Antibody substitutions at the surface of a YdhG-like protein

The surface this antibody covers is a patch of strands and neighbouring loops on a YdhG-like domain-containing protein from Bacteroidota. Aromatic side chains lie there among acidic and basic ones, facing the antibody's paired variable domains.

Target sequence: MQKTKPKDIDEYISGFPKNIQDHLQEIRNTVKNAAPDATEAIKYDMPTFMLSGNLVHFAAFKNHIGFYPVPRNSDEFKEELSDFKGEKSTVQFSFDKPLPLDLIDRIVRYQVKKNLGK

Starting antibody: VH: EVQLVESGGGLVQPGGSLRLSCAASGFTFDDPYMNWVRQAPGKGLEWVGQIRHSGNGYTTHYAESVKGRFTISRDDSKNSLYLQMNSLKTEDTAVYYCARYFGPFDPEVAYWGQGTTVTVSS VL: DIVMTQTPLSLSVTPGQPASISCKSSQSLQDFFGENELNWVLQKPGQSPQRLIYEASKRDSGVPDRFSGSGSGTDFTLKISRVEAEDVGVYYCMQGYDPITFGQGTKLEIK

Structure prediction before any mutation:
Amino acid sequence: MQKTKPKDIDEYISGFPKNIQDHLQEIRNTVKNAAPDATEAIKYDMPTFMLSGNLVHFAAFKNHIGFYPVPRNSDEFKEELSDFKGEKSTVQFSFDKPLPLDLIDRIVRYQVKKNLGK
Amino acid sequence: EVQLVESGGGLVQPGGSLRLSCAASGFTFDDPYMNWVRQAPGKGLEWVGQIRHSGNGYTTHYAESVKGRFTISRDDSKNSLYLQMNSLKTEDTAVYYCARYFGPFDPEVAYWGQGTTVTVSS
Amino acid sequence: DIVMTQTPLSLSVTPGQPASISCKSSQSLQDFFGENELNWVLQKPGQSPQRLIYEASKRDSGVPDRFSGSGSGTDFTLKISRVEAEDVGVYYCMQGYDPITFGQGTKLEIK
């Protein structure tokens, strides 16, 4: 488990067991591909991507990955997101199931458009 | 509806011990950091301590005034936060709140309980 | 520990008039990205605290737009453009670094 405040995403990921590291790298790479102009950061003690402000955040927990923001009120996503635990703008991706990398990609692209005003 | 309900307060003598509980509902309890905040009669708010989440090993942080005497724990399977208070002093007399604020995941969200009263008096 | 100093400690305001509360920190609250770990919390009489402002200037959901926060670094201000009777209570600034600390509080009353 993560014990110290990391200075970057590499250090954050290195603090987890190998299987969780692999999940975190999958999400990180999916975000990079969807938002190639975004900058990596640590905010709120978690991996954050920045593009005209905060773009997305994610973190590992014992049994899930947490990811936000997600557009639960968008017609495009609300049905699909209803299958996942979370709050108004957060989602949990359980380790019991494969990570939904296609959904994550689509969410990130949505947030890019929102941040850029398109 | 979000609820944070503290319990376990009461009257205790100096040097005694007391365990407070906070039952949470209406949000994903296992994601945020959780806090204890207290308010002495007629005084302002004072942060007591924080417990983080499973992703960082449930690390705990305390105000200097309670360090070594108070222990925070959580049980995510029961949506519960705890405060074990040992070696109580009259200065620990306060209303104790459990709170979700300043956490990872949705910084736009903050919730406070109703509080439970601890009185330390001989 | 980061010391948070509020002024004034007490305000008495005629309804409809503006109010302003200052908060100064002993160290900069600005993070690497320019965001400030500064919050404003209101405790109405007989109630639990509620957060109004986070990251110095962002209003929580449901907070009226007559409340605004500003400032950066070590100097922060909460403004209420037109005070209403429901605004009475004690206002605290609070910084989010470890250990978390509060200002002394500012009691707002209607005169």
């Amino acid at each position: 488990m993560q014990k110290t405040k990391p200075k970057d995403i590499d250090e954050y990921i290195s603090g987890f067991p190998k299987n969780i590291q692999d999940h975190l790298q999958e999400i990180r790479n999916t975000v990079k591909n969807a938002a190639p102009d975004a900058t990596e950061a640590i905010k709120y003690d978690m991996p954050t991507f920045m593009l005209s402000g905060n773009l997305v955040h994610f973190a590992a927990f014992k049994n899930h990955i947490g990811f936000y923001p997600v557009p639960r009120n968008s017609d495009e996503f609300k049905e699909e997101l209803s299958d996942f635990k979370g709050e108004k703008s957060t989602v949990q991706f359980s380790f019991d199931k494969p990570l939904p990398l296609d959904l994550i990609d689509r969410i990130v692209r949505y947030q890019v458009k929102k941040n850029l005003g398109k | 509806e979000v609820q944070l309900v503290e319990s376990g307060g009461g009257l205790v003598q100096p040097g005694g011990s007391l365990r407070l509980s906070c039952a949470a509902s209406g949000f994903t309890f296992d994601d945020p950091y959780m806090n204890w905040v207290r308010q002495a009669p007629g005084k302002g708010l004072e942060w007591v301590g924080q417990i983080r989440h499973s992703g960082n090993g449930y690390t705990t942080h305390y105000a200097e005034s309670v360090k070594g005497r108070f222990t925070i724990s959580r049980d995510d399977s029961k949506n519960s936060l705890y405060l074990q208070m040992n070696s109580l002093k009259t200065e620990d007399t306060a209303v104790y709140y459990c709170a979700r604020y300043f956490g990872p995941f949705d910084p736009e969200v903050a919730y406070w309980g109703q509080g439970t009263t601890v009185t330390v008096s001989s | 520990d980061i010391v948070m100093t509020q002024t004034p400690l007490s305000l008495s305001v005629t309804p409809g008039q503006p109010a302003s509360i200052s908060c100064k920190s002993s160290q900069s609250l600005q993070d690497f990205f320019g965001e400030n770990e500064l919050n404003w919390v209101l405790q109405k009489p007989g109630q639990s605290p509620q957060r109004l402002i986070y990251e110095a200037s962002k209003r929580d959901s449901g907070v009226p737009d007559r409340f605004s926060g500003s400032g950066s670094g070590t100097d922060f201000t909460l403004k209420i453009s037109r005070v209403e009777a429901e605004d009475v209570g004690v206002y605290y600034c609070m910084q989010g670094y470890d250990p978390i600390t509060f200002g002394q509080g500012t009691k707002l009353e209607i005169k």

All structures and outcomes here come from a structural model, so they are plausible predictions that no experiment has checked. Numbering is sequential along each chain. Each variant is built from and compared with the parent sequence, the best design up to that point.

1. What happens when heavy-chain Thr28 goes to Ser and heavy-chain Pro104 to Leu? Result: The variant ranks lower. In CDR-H1, Thr28 rests against target Gly86 and Glu87 and hydrogen-bonds to the latter, while Pro104 in CDR-H3 touches target Met46. The variant cannot be placed reliably on the target, and either substitution could be responsible.

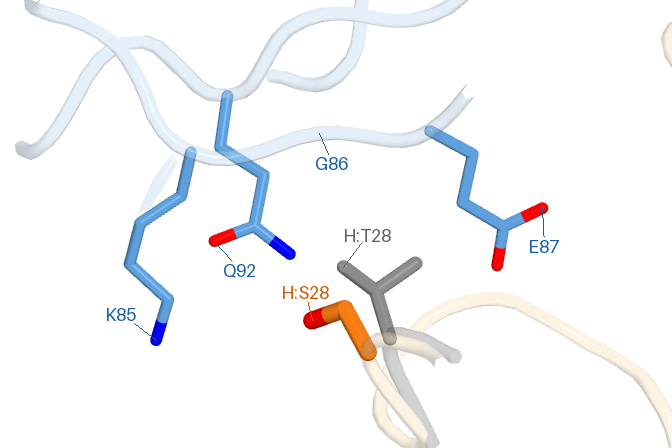
Heavy-chain Thr28 to Ser is overlaid on the parent's pose near target Gly86 and Glu87, with the old side chain gray, the new one orange and target residues blue. These views use one predicted model apiece and draw its polar contacts as dashes; only those that persist from model to model count as bonds in the text.

2. How does heavy-chain Phe105 to Ile fare? Result: It ranks lower. This CDR-H3 ring nestles among target residues including Met46, Phe61, Phe67 and Tyr68. The new contacts are uncertain, but a smaller, branched side chain probably fills this aromatic site less well.

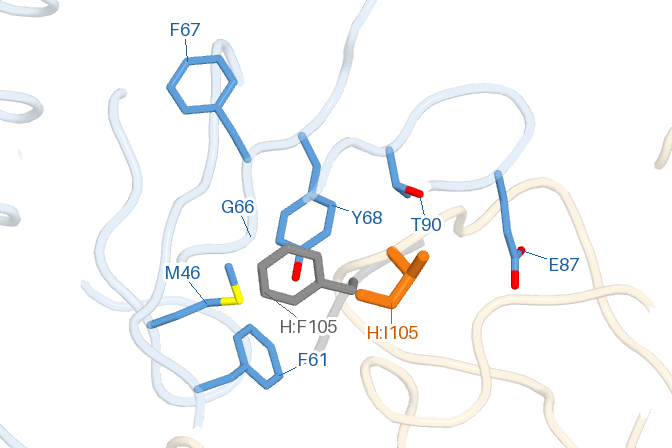
Heavy-chain Phe105 to Ile is shown with target Met46, Phe61, Phe67 and Tyr68.

3. What does changing light-chain Glu55 to Arg do? Result: The ranking drops. In CDR-L2, Glu55 lies against target Tyr44 and hydrogen-bonds to it. A longer, positive side chain may fit poorly there, though no dependable pose supports that inference.

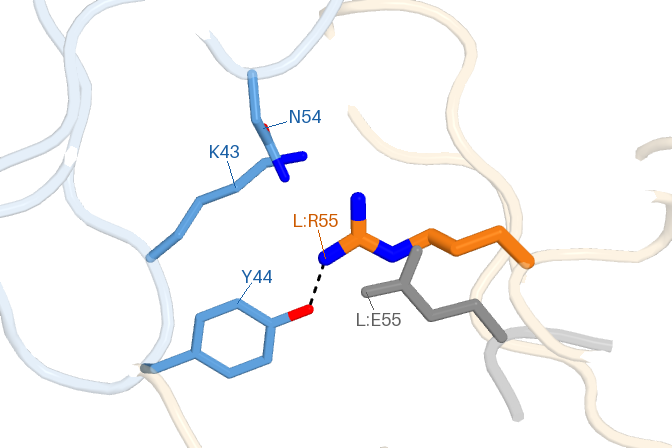
Light-chain Glu55 to Arg appears beside target Lys43, Tyr44 and Asn54.

4. What about heavy-chain Ser54 to Asp together with heavy-chain Asn56 to Ser? Result: This CDR-H2 pair ranks lower. Ser54 hydrogen-bonds to the backbone of target Lys62, whereas Asn56 only grazes the target's N-terminus. Disturbing that bond is a possible cause, but the new pose is unresolved and the two effects cannot be separated.

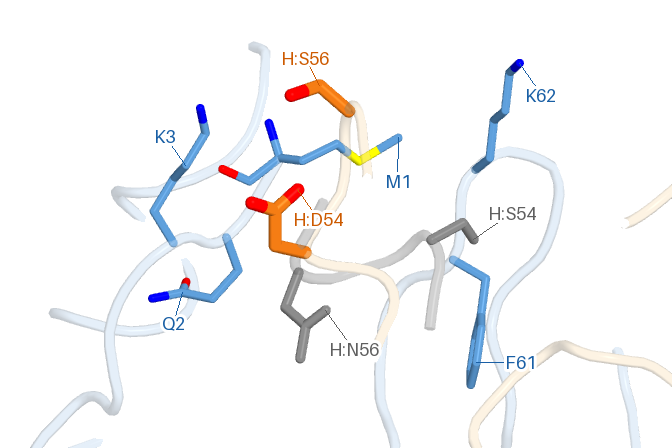
Heavy-chain Ser54 to Asp and Asn56 to Ser are overlaid on the parent's pose near target Gln2 and Lys62.

5. How do heavy-chain Asp31 to Glu and heavy-chain Glu108 to Phe perform together? Result: The variant ranks far higher and becomes the parent sequence. In CDR-H1, Glu31 keeps the contact with target Phe61 and the hydrogen bonds to His64 and Gln92, and now also packs against Gln92. In CDR-H3, Phe108 meets target Tyr68, where the glutamate has no steady partner. A close approach between the negative charges of heavy-chain Asp106 and target Glu87 also disappears. Better packing and less repulsion may both help, but the credit belongs to the pair.

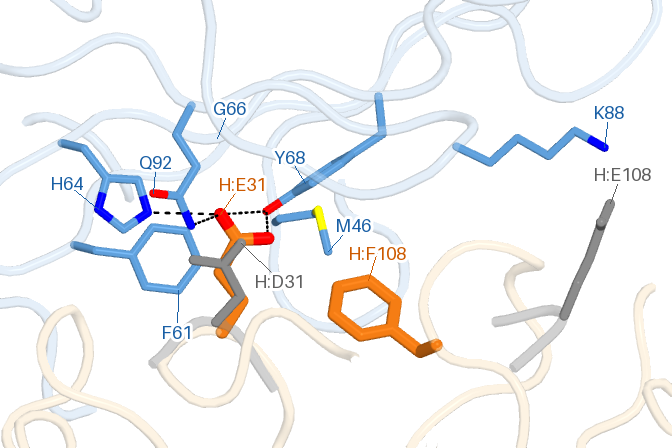
Heavy-chain Asp31 to Glu and Glu108 to Phe are shown with target Phe61, His64, Tyr68 and Gln92.

6. What follows from heavy-chain Gly55 to Gln plus heavy-chain Gly57 to Ile? Result: The design ranks lower. In CDR-H2, Gln55 reaches target Phe16, Ala60 and Phe61, and Ile57 leans on target Gln2. However, the backbone hydrogen bond from Gly55 to target Gln2 is gone, and heavy-chain Thr28 lets go of target Glu87. The added contacts apparently do not repay these losses.

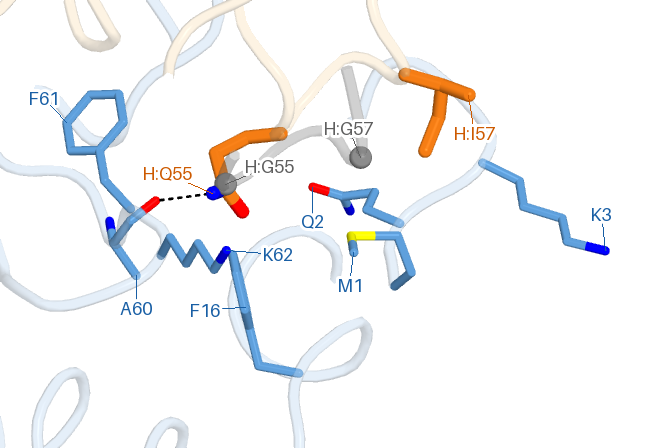
Heavy-chain Gly55 to Gln and Gly57 to Ile appear with target Gln2, Phe16, Ala60 and Phe61.

7. Where does heavy-chain His53 to Met rank? Result: Far lower. The histidine ring in CDR-H2 sits against target Phe61. A flexible methionine may be a poor replacement for that flat surface, although the model gives no trustworthy placement for the variant.

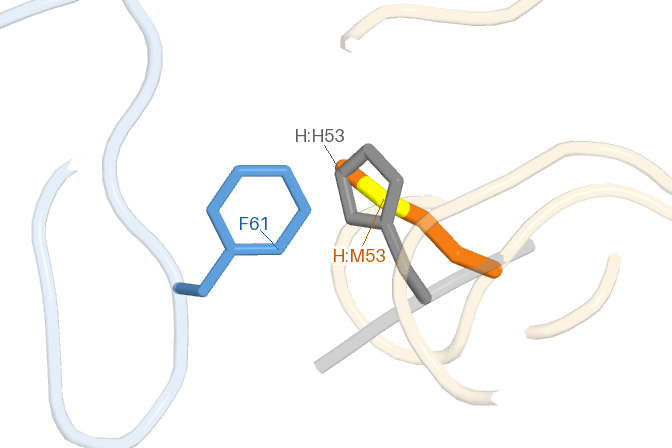
Heavy-chain His53 to Met is shown beside target Phe61.

8. What is the effect of heavy-chain Asn56 to Tyr? Result: It ranks higher and is carried forward. Where the asparagine merely brushes the target's first residues, the tyrosine lies against target Gln2, Thr4, Pro6, Tyr12 and Asp45 and hydrogen-bonds to the Asp45 backbone. A broad ring with a polar tip seems well suited to bridging these loops.

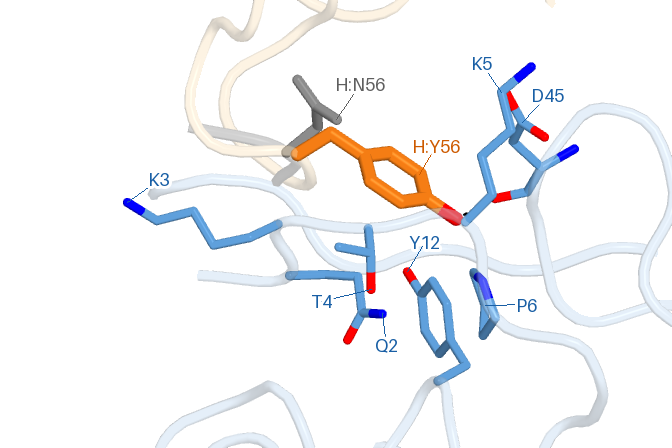
Heavy-chain Asn56 to Tyr appears among target Gln2, Thr4, Pro6, Tyr12 and Asp45.

9. What happens on changing heavy-chain Ser54 to Gly? Result: The variant ranks lower. Both the packing against target Lys62 and the hydrogen bond to its backbone vanish, leaving only a faint touch on target Met1. Heavy-chain Glu31 and Tyr56 also lose some packing, which suggests that the serine helps seat the surrounding loops.

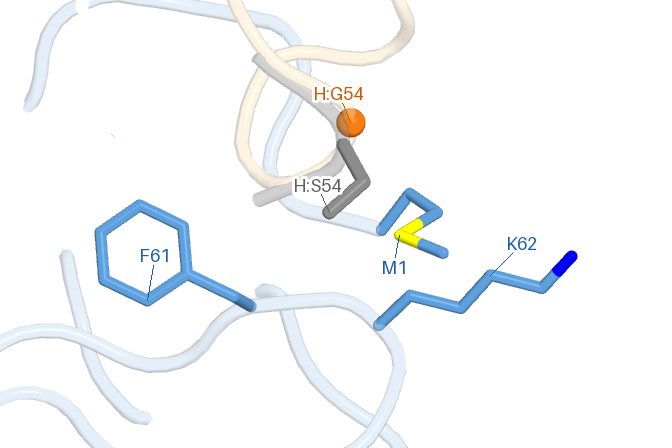
Heavy-chain Ser54 to Gly is shown with target Met1, Phe61 and Lys62.

10. How does light-chain Glu35 to Tyr compare? Result: It ranks about level, so the parent sequence stays. Either side chain at this CDR-L1 position rests on target Lys43, and the ring brings no evident advantage.

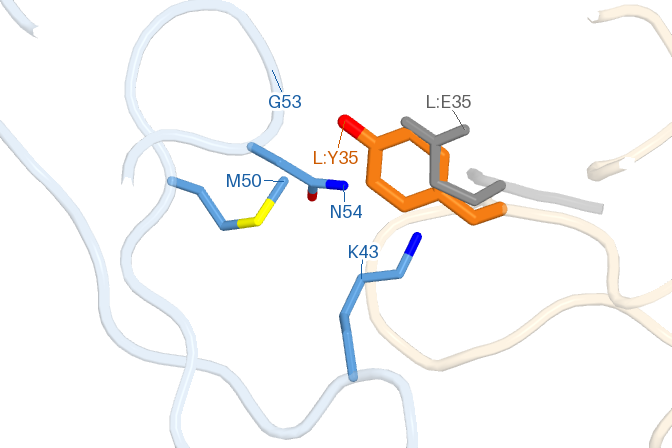
Light-chain Glu35 to Tyr appears near target Lys43 and Met50.

11. What does heavy-chain Ser54 to Leu do? Result: The ranking falls steeply. Leucine touches target Met1 and Lys62 but lacks the hydrogen bond to the Lys62 backbone, and heavy-chain Glu31 loses its hold on target Gln92. Taken with the glycine and aspartate variants, this points to a preference for a small, neutral hydrogen-bonding side chain.

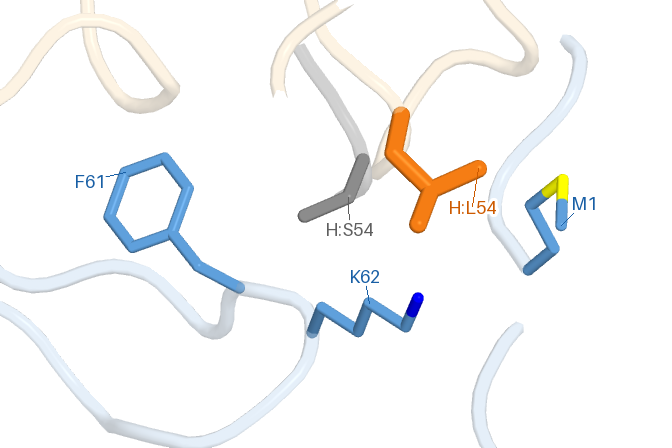
Heavy-chain Ser54 to Leu is shown with target Met1, Phe61 and Lys62.

12. How does heavy-chain Asp30 to Tyr fare? Result: It ranks far lower. In this parent, Asp30 of CDR-H1 makes only glancing contacts, whereas tyrosine presses against target Phe61, Lys62 and His64 and hydrogen-bonds to His64. Meanwhile, heavy-chain Thr28 trades its bonds to target Glu87 for one to Gln92, and heavy-chain Glu31 stops packing against target Tyr68. The bulky ring may gain its contacts at its neighbours' expense.

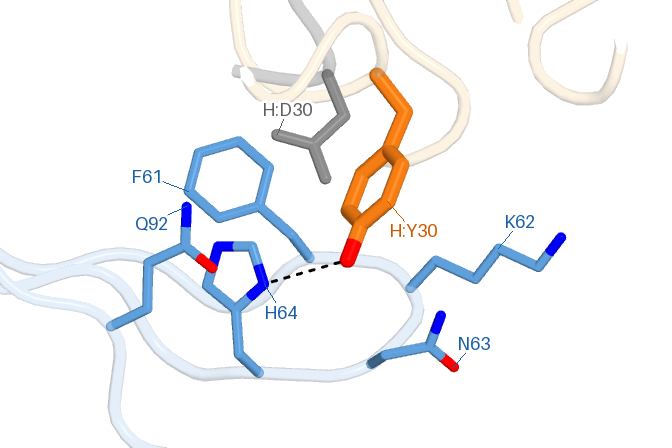
Heavy-chain Asp30 to Tyr appears with target Phe61, Lys62, His64 and Gln92.

13. What comes of light-chain Phe33 to Asp? Result: The variant ranks higher and is the new parent sequence. The CDR-L1 phenylalanine touches target Ala41, while aspartate instead lies against target Lys43 and forms a salt bridge with it. Pairing these charges probably outweighs the lost ring contact, even though heavy-chain Tyr56 also slips off target Tyr12.

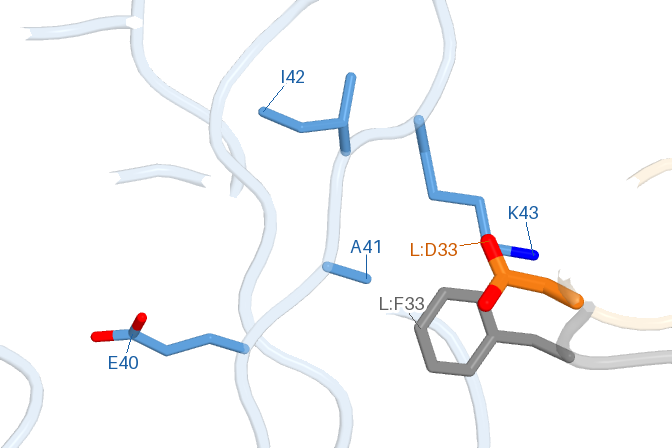
Light-chain Phe33 to Asp is shown near target Ala41 and Lys43.

14. What about heavy-chain Gly55 to Leu with light-chain Glu55 to Ile? Result: Together they rank far lower. Leucine reaches target Phe16, Ala60, Phe61 and Lys62 but gives up the backbone bond to target Gln2. Isoleucine loses the contact with target Tyr44, and the antibody shifts on the target. Neither substitution can be blamed alone, though once again a variant lacking this glycine fares worse.

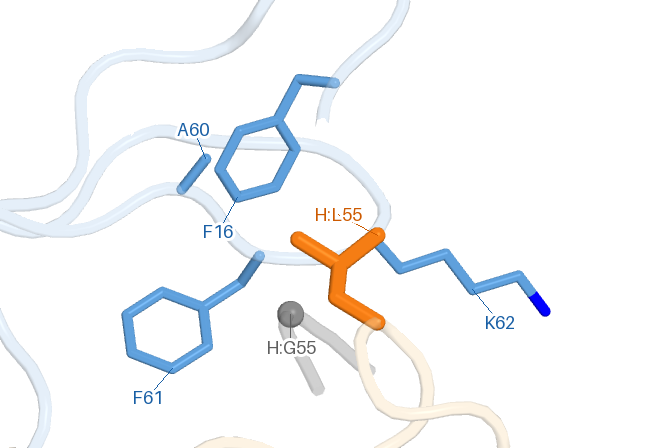
Heavy-chain Gly55 to Leu appears with target Phe16, Ala60, Phe61 and Lys62.

15. Where does heavy-chain Tyr33 to Trp land? Result: It ranks far below the parent. The CDR-H1 tyrosine hydrogen-bonds to target Asp45, whereas tryptophan only rests against it, and heavy-chain Tyr56 loses contact with target Pro6. The target's carboxylate likely favors a well-placed hydroxyl over a larger ring.

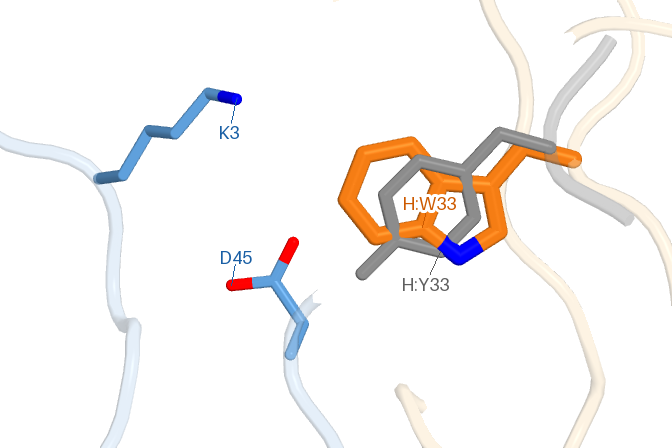
Heavy-chain Tyr33 to Trp is shown beside target Lys3 and Asp45.

16. How do heavy-chain Pro32 to Ser and light-chain Phe32 to Lys perform? Result: The pair ranks higher and is kept. Neither proline nor serine in CDR-H1 has a steady target contact, and the CDR-L1 lysine, replacing a ring with no steady partner, only skims target Ile42. Elsewhere, heavy-chain Phe105 gains packing against target Tyr44 and Tyr68, and heavy-chain Glu31 against target His64. Yet hydrogen bonds from that Glu31 to target Gln92 and from light-chain Glu55 to target Tyr44 are lost. These contacts do not clearly explain the gain.

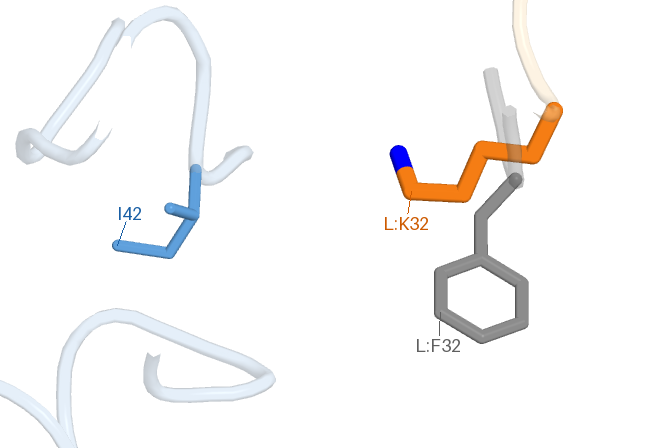
Light-chain Phe32 to Lys appears next to target Ile42.

The best design is variant 16, which ranks far higher than the start and has a confidently predicted interface. It carries heavy-chain Asp31 to Glu, Pro32 to Ser, Asn56 to Tyr and Glu108 to Phe, along with light-chain Phe32 to Lys and Phe33 to Asp.

Final antibody: VH: EVQLVESGGGLVQPGGSLRLSCAASGFTFDESYMNWVRQAPGKGLEWVGQIRHSGYGYTTHYAESVKGRFTISRDDSKNSLYLQMNSLKTEDTAVYYCARYFGPFDPFVAYWGQGTTVTVSS VL: DIVMTQTPLSLSVTPGQPASISCKSSQSLQDKDGENELNWVLQKPGQSPQRLIYEASKRDSGVPDRFSGSGSGTDFTLKISRVEAEDVGVYYCMQGYDPITFGQGTKLEIK

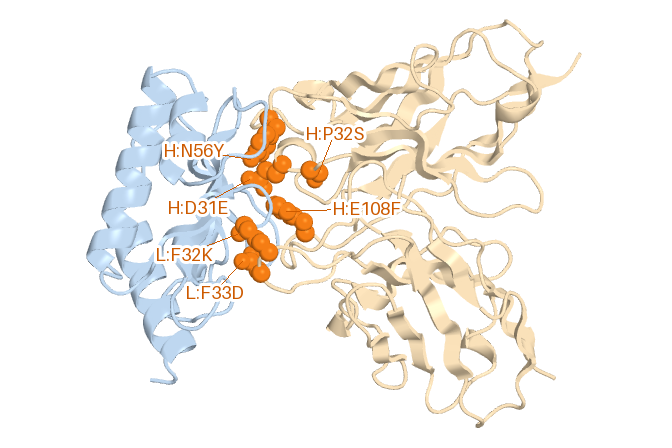
The whole final complex shows the target in pale blue and the antibody in pale orange, with side chains that differ from the start as orange spheres.

What does this target want from a binder? The predictions favor an interface carried mainly by the heavy chain, with rings against the target's aromatic patch: heavy-chain His53 on target Phe61, and heavy-chain Phe105 among target Tyr44, Met46 and Tyr68. Heavy-chain Phe108 on target Tyr68 and heavy-chain Glu31 at target His64 are favored as a pair.

Around that patch, the predictions favor well-matched polar groups. On the heavy chain, these are Tyr33 for target Asp45, Tyr56 between that residue and the target's N-terminal loop, and a small Ser54 for the target Lys62 backbone. Heavy-chain Thr28 and Arg100 hold target Glu87, and an acidic residue at light-chain position 33 suits target Lys43.

The predictions argue against bulk at heavy-chain positions 30 and 54, tryptophan at heavy-chain 33 and arginine at light-chain 55. Heavy-chain Gly55 also seems worth keeping, though that evidence comes only from paired substitutions. Above all, they disfavor larger side chains that add contacts while displacing the heavy chain's existing hydrogen bonds.